The starting design was a 123-residue nanobody directed at a bacterial phosphinothricin acetyltransferase. All structures and changes in binding described here were computed; none was measured.

Target sequence: MIRNVTLNDAVIITEIYNYYIKNSIATFDEEPVEVVYFESKIKEVTKHFSWYVFEKDNEVLGYAYANSWNTRSAYYKTAEVSVYLKPNIVSRGIGTFLYEKLINELKEQNYHVVIGGISLPNEASVRLHEKFGFQKVAHFKEVGYKFNKWVDVGYWQLTLNNKSK

Starting nanobody: QVQLVESGGGLVQAGGSLRLSCAASGRTDDIARMGWFRQAPGKERESVAAIVLLIGLTHYADSVKGRFTISRDNSKNTVYLQMNSLKPEDTAVYYCAAAELGSTWDLSGYLYWGQGTQVTVSS

Here is the predicted structure of the unmutated complex.
Amino acid sequence: MIRNVTLNDAVIITEIYNYYIKNSIATFDEEPVEVVYFESKIKEVTKHFSWYVFEKDNEVLGYAYANSWNTRSAYYKTAEVSVYLKPNIVSRGIGTFLYEKLINELKEQNYHVVIGGISLPNEASVRLHEKFGFQKVAHFKEVGYKFNKWVDVGYWQLTLNNKSK
Amino acid sequence: QVQLVESGGGLVQAGGSLRLSCAASGRTDDIARMGWFRQAPGKERESVAAIVLLIGLTHYADSVKGRFTISRDNSKNTVYLQMNSLKPEDTAVYYCAAAELGSTWDLSGYLYWGQGTQVTVSS
Repeated sequence: MIRNVTLNDAVIITEIYNYYIKNSIATFDEEPVEVVYFESKIKEVTKHFSWYVFEKDNEVLGYAYANSWNTRSAYYKTAEVSVYLKPNIVSRGIGTFLYEKLINELKEQNYHVVIGGISLPNEASVRLHEKFGFQKVAHFKEVGYKFNKWVDVGYWQLTLNNKSK
Repeated sequence: QVQLVESGGGLVQAGGSLRLSCAASGRTDDIARMGWFRQAPGKERESVAAIVLLIGLTHYADSVKGRFTISRDNSKNTVYLQMNSLKPEDTAVYYCAAAELGSTWDLSGYLYWGQGTQVTVSS
């Protein structure tokens, strides 16, 4: 089931994120973070944005949240989204359920644009974003360096609201 | 591949209404959007409406906003176009189209097309 995050979820969220720190390019953080990092992040993000977890059988299997894309005031109708799934699960639609809830919430809040940043390659994340109608709008070559290799980052954009155009 | 079958076209007086349907079959897992295009004699094919199937996000041409409504029924793999307050300039062949993941929203982003259904609006 999809539910709002609580501070008690910070432990499992930290475990999920640290797995990706150690084992993937999905984050450019290179050192594992402490639980207090996510406790603080949850408090800060949830002041203005939604953070959801997917829970099954009392186990959190993934999370997704939105945040401001840029702090300059003219960007206030643009949000960035992030999703992380527990590794090695059968991900039959967990990312889809999380993003469906999150993106619909942004639509109801009258956001205009949603952006997802994806370290490349990442076919699963690209497919997830494109299923929701996102389109690739930028490709930054070799902006990251991890595991002794240069890493590209792409950006996918979804325009939610037809009224402003 | 994907097969698209339109229905619901016909002749209607100005001010009237029609509802078009488009049923999709085949390998629909990779279809992110469906839409309606139209082509009047001697004119280029133009976008009318589109819908993102997962979240129901819609887009309309300015000429039809407020008069036409696109909707979907994912259990039937079907999209609909409700056309109200029809005008003679809406006369065209209406085509259903489907776009794969990541494609553009313009005409070139649609790889699958129906055969078209005629809509004629008389004065």

Residues are numbered sequentially along each chain, without an antibody numbering scheme. The nanobody's CDR2 laid V52, L54 and I55 against the target's helical F132, while its L57 and H59 reached the target's loop residues L160 and N162. In CDR3, L101 lay across the target's R127, E130 and K131, and S103 and W105 met the strand residue Q135. From CDR1, D30 formed a salt bridge with the target's R127.

The first variant combined L54T, L57Y and L101S. These binder leucines had rested on the target's K131 and F132, on L160, and on R127, E130 and K131, respectively. Of the two designs, the starting one was by far the better predicted binder. The variant found no reliable pose, perhaps because three hydrophobic contacts were disturbed at once.

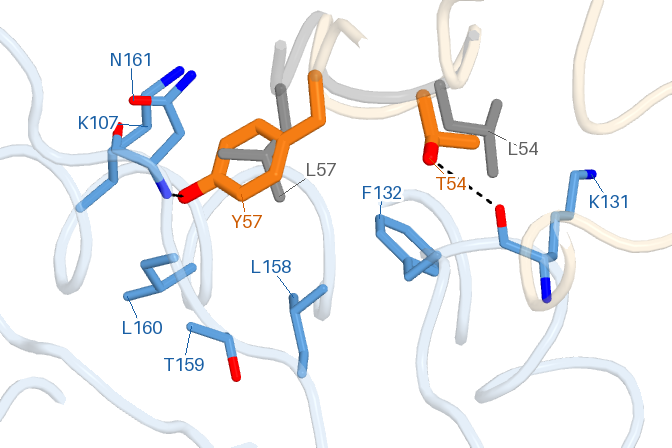
L57Y and L54T near the target's K131, F132 and L160, with old side chains in gray, new ones in orange and target residues in blue. Each close-up shows one of several predicted models, with close polar atoms joined by dashes; the text follows the consensus of the predictions, so the two can differ.

D29E and R33D changed two CDR1 residues that grazed the target's R127 and Q135, respectively. The computed strength of binding shrank sharply, and no dependable pose emerged. Such light contacts hardly explain the loss, although reversing the charge at position 33 may have mattered.

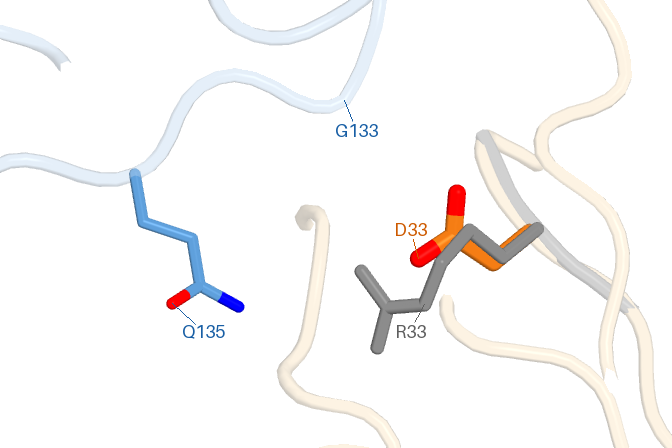
R33D beside the target's G133 and Q135.

L54M and L101M replaced two of the contacting leucines, while G56R altered a CDR2 glycine that just brushed the target's K107. The prediction was essentially no change in affinity, and the starting design stayed. M54 kept the old contacts and added the target's T96, M101 matched the leucine, and R56 still only brushed K107. Flexible, hydrophobic methionine apparently stood in for leucine well enough.

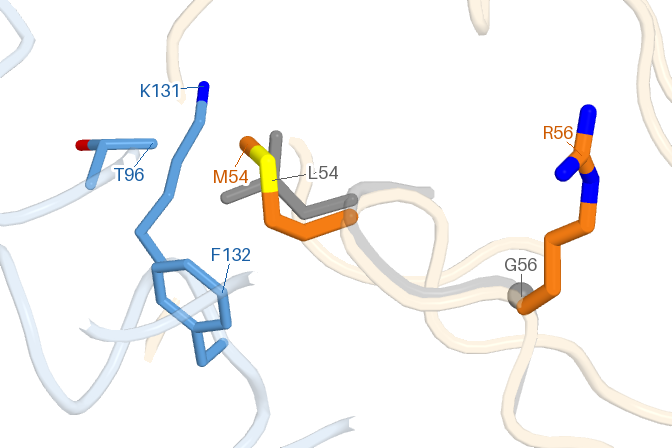
L54M and G56R, with the target's T96, K131 and F132.

The next variant paired I55P, at a residue lying on the target's F132, with T104R, at a CDR3 residue skimming Q135. Predicted binding was severely impaired, with no convincing placement on the target. Proline could have distorted CDR2, or the long arginine could have crowded CDR3.

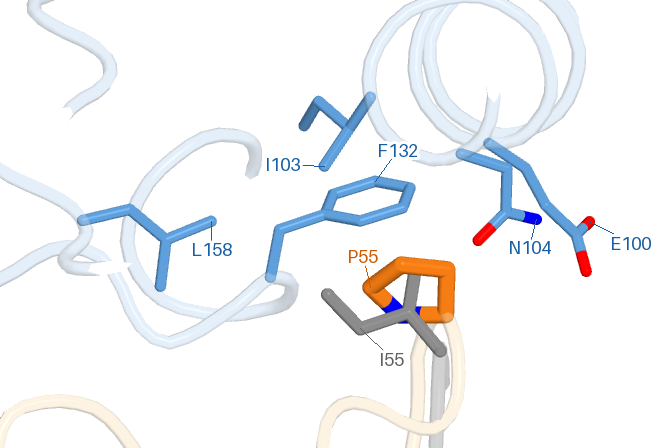
I55P among the target's I103, N104 and F132.

D30I removed the acid that paired with the target's R127, and came with L54I and L101N, at the leucines flanking the target's K131. This variant was modelled to bind about as well as the starting design, which was retained. I30 made no lasting contact, I54 held K131 and F132, and N101 touched only E130, while the binder's L57 gained the target's K107. The salt bridge therefore seemed dispensable.

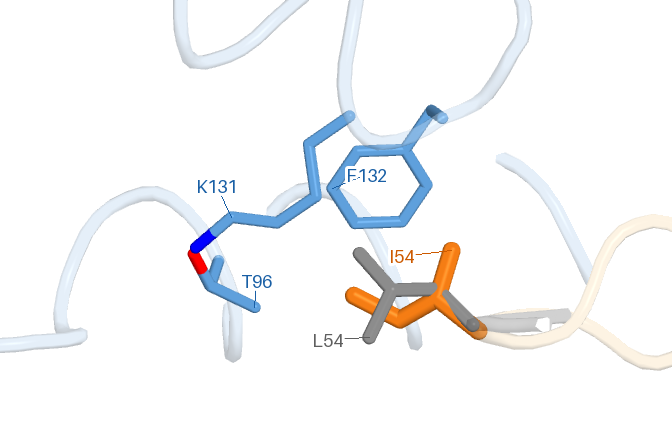
L54I beside the target's T96, K131 and F132.

I55L, G56V and L101W altered the binder's contacts with the target's F132, with K107, and with the helical stretch around E130, respectively. Between this variant and the starting design, the prediction strongly favored the latter. No pose could be trusted. Tryptophan may have been too bulky, or valine ill suited to a backbone shape that glycine allowed.

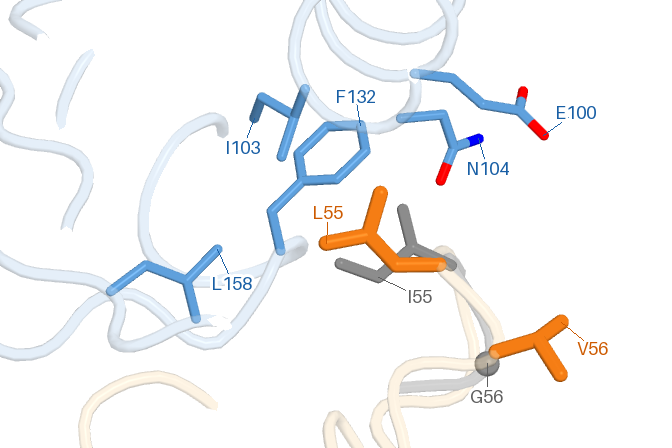
I55L and G56V near the target's I103, N104 and F132.

L101W appeared again, now with I55T and T104L, whose original residues lay on the target's F132 and at the edge of Q135. Expected binding strength fell steeply, without a settled pose. Tryptophan was common to this loss and the last, but a smaller, polar threonine facing F132 was also a plausible cause.

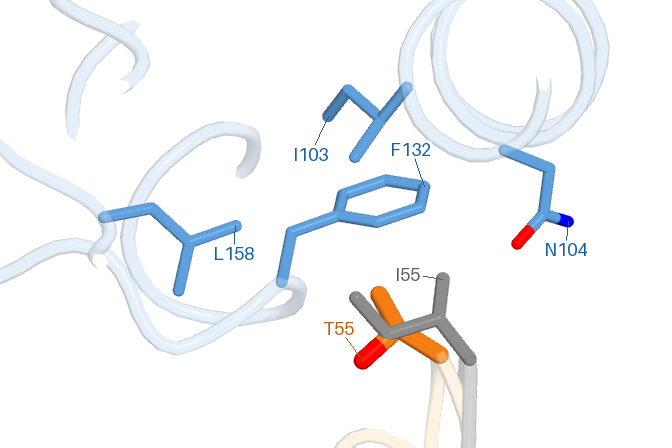
I55T facing the target's I103, N104, F132 and L158.

L57Y, at the leucine on the target's L160, was then joined by G102N and S103H in CDR3. G102 had grazed the target's E130 and F134, and S103 had made a backbone hydrogen bond to Q135. The predicted outcome was a large loss of affinity, with no credible pose. All three mutations added bulk, possibly more than the interface could hold.

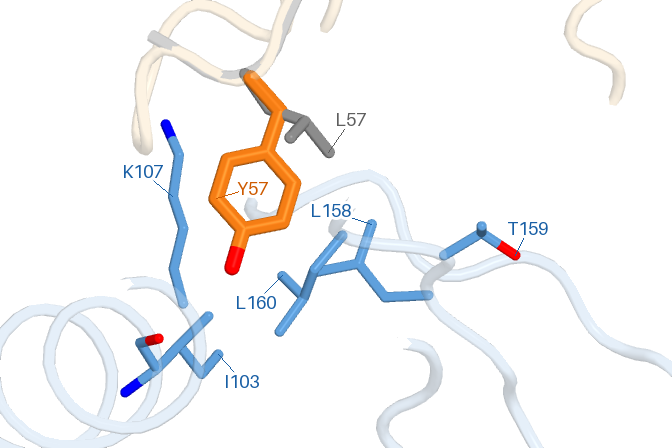
L57Y near the target's K107, L158 and L160.

L54I and L101P revisited the leucines on the target's K131 and F132 and on its R127, E130 and K131. Predicted binding was improved, and this variant became the best design so far. I54 added the target's T96, while P101 kept only E130. The binder's I55 gained N104, and its H59 hydrogen-bonded to the backbone of T159, although the D30 salt bridge and the S103 hydrogen bond disappeared. Since L54I had already appeared in a neutral variant, proline may have helped by stiffening CDR3, but neither mutation was tested alone.

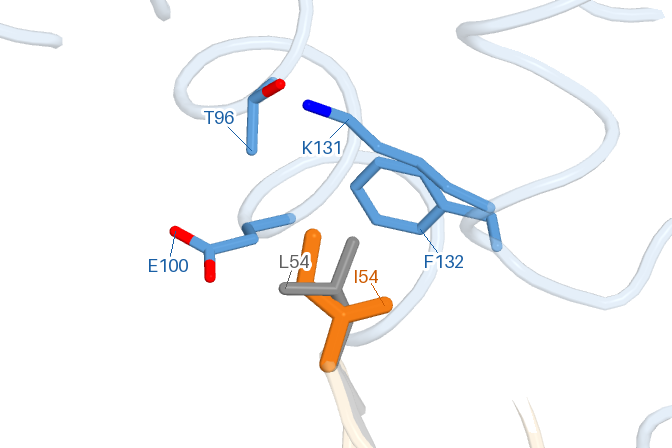
L54I with the target's T96, E100, K131 and F132.

On that background came V52I, I55L and P101A. V52 had sat on the target's F132 and G133, I55 on I103, N104 and F132, and P101 on E130. The variant was a weaker predicted binder than the best design so far. I52 only grazed the target, L55 lost N104, and A101 kept E130. The binder's S103 recovered its hydrogen bond, but H59 lost its own to T159. Even conservative changes in shape seemed to loosen CDR2's fit, though removing the proline may have contributed.

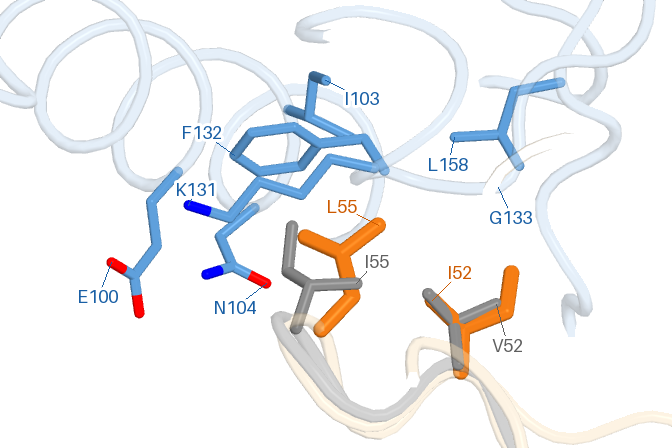
I55L and V52I around the target's I103, N104, F132 and G133.

I55Y changed the same isoleucine, alongside G56P and G102Y, at glycines bordering the target's K107 and its E130, F134 and Q135, respectively. Of the two designs, the best so far was expected to bind much better. The variant had no reliable pose, perhaps because two large rings and a rigid proline could not fit these loops.

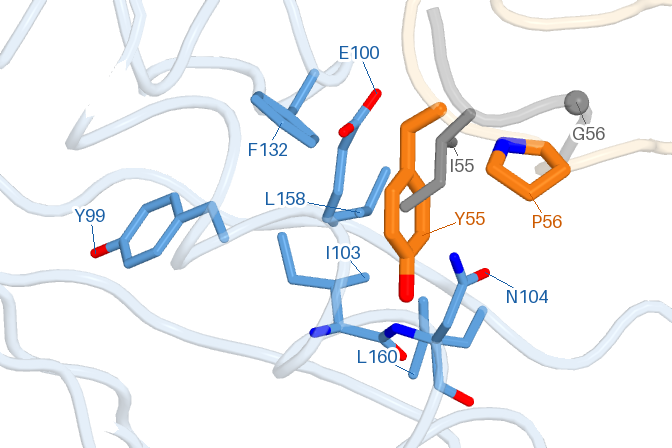
I55Y and G56P near the target's E100, I103, N104 and F132.

G56D, L57I and T104S followed. G56 had been just within reach of the target's K107, L57 had lain on L158 and L160, and T104 on Q135. Computed binding strength grew, and all three mutations were carried forward. D56 made a backbone hydrogen bond to K107, I57 kept both leucine contacts, and S104 eased away from Q135. The binder's framework residue K65 also bonded to the backbone of the target's N162. An acid near K107 plausibly helped, although no salt bridge was seen.

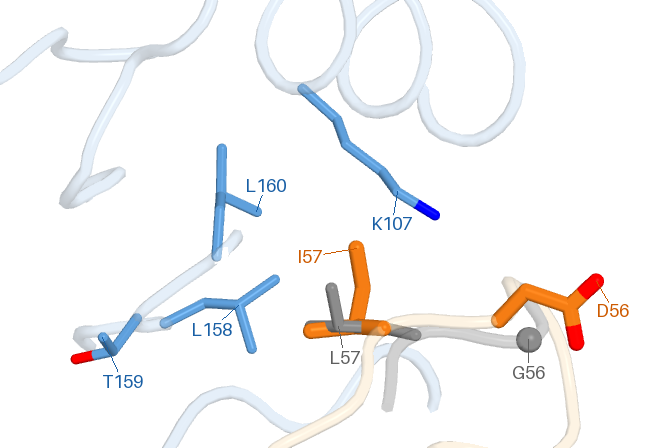
L57I and G56D beside the target's K107, L158 and L160.

T58L, S103K and Y110E came next. T58 had skimmed the target's L160 and N162, S103 had skimmed Q135, and Y110 had no consistent contact. The prediction was a gain of affinity, making this the best design so far. L58 formed backbone hydrogen bonds with the target's N161 and N162, K103 formed one with Q135, and E110 stayed clear. The binder's I55 bonded to K107, H59 to the L160 backbone, and R33 to the G133 backbone, which W105 released. Because the new bonds all involved backbone atoms, better seating of the loops seemed the likely reason.

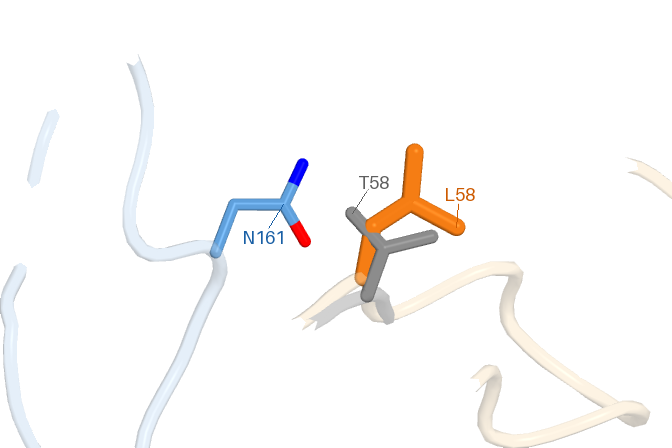
T58L next to the target's N161.

A32G changed a CDR1 alanine lightly touching the target's E130 and K131, and I57P an isoleucine resting on K107 and L160. Modelled binding was greatly impaired, leaving no dependable pose. Proline may have bent the CDR2 segment that supplied several backbone hydrogen bonds, while glycine may have slackened CDR1.

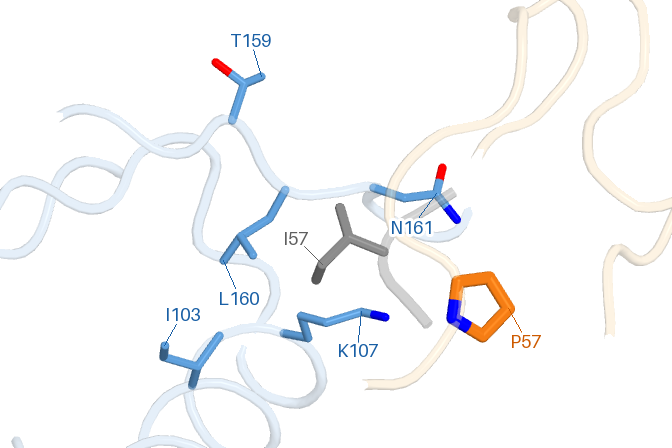
I57P near the target's K107, T159 and L160.

I54F and I57Y put aromatic rings in place of the isoleucines on the target's K131 and F132 and on its K107 and L160. This variant was a far weaker predicted binder than the best design so far, and had no convincing pose. Tyrosine at 57 had now accompanied a large loss every time it appeared, suggesting limited room, though it was never tried alone.

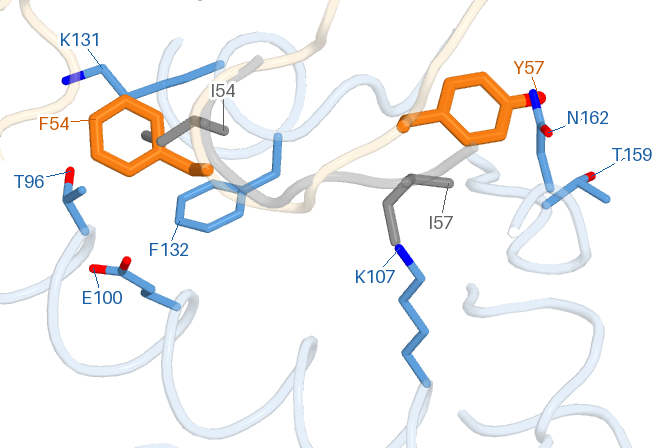
I54F and I57Y with the target's K107, K131, F132 and T159.

The best design overall carried L54I, G56D, L57I, T58L, L101P, S103K, T104S and Y110E. It was predicted to bind far better than the starting nanobody, with a confidently modelled interface.

Final nanobody: QVQLVESGGGLVQAGGSLRLSCAASGRTDDIARMGWFRQAPGKERESVAAIVLIIDILHYADSVKGRFTISRDNSKNTVYLQMNSLKPEDTAVYYCAAAEPGKSWDLSGELYWGQGTQVTVSS

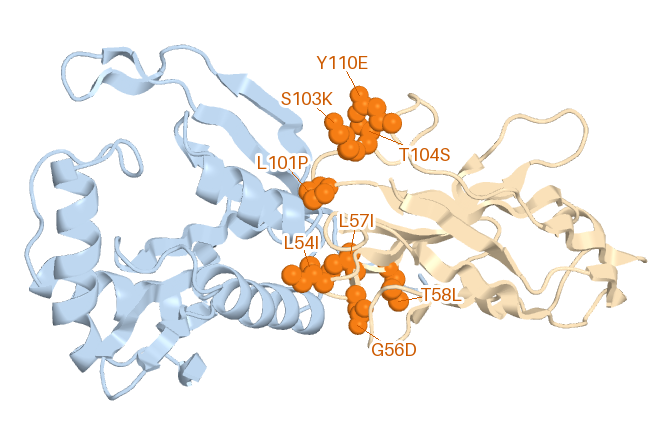
The final complex, with the target in pale blue, the binder in pale orange and side chains that differ from the start as orange spheres.

Against this target, the predictions favored an interface carried mainly by CDR2, with medium-sized aliphatic side chains: the binder's V52, I54 and I55 around the target's F132, and I57 against K107 and L160. Backbone hydrogen bonding completed the fit, joining the binder's 55 and 56 to K107, 58 through 60 to the stretch from T159 to N162, R33 to G133, and K103 to Q135. The favored combination had aspartate at 56, leucine at 58, histidine at 59 and a compact proline at 101 against the target's E130, and needed no salt bridge to R127.

The predictions argued against replacing I55 or G102, putting proline at 55 through 57, adding aromatic bulk at 54, 57 or 101, and placing an acid at 33. Because mutations always arrived in groups, these preferences remain inferences about each position.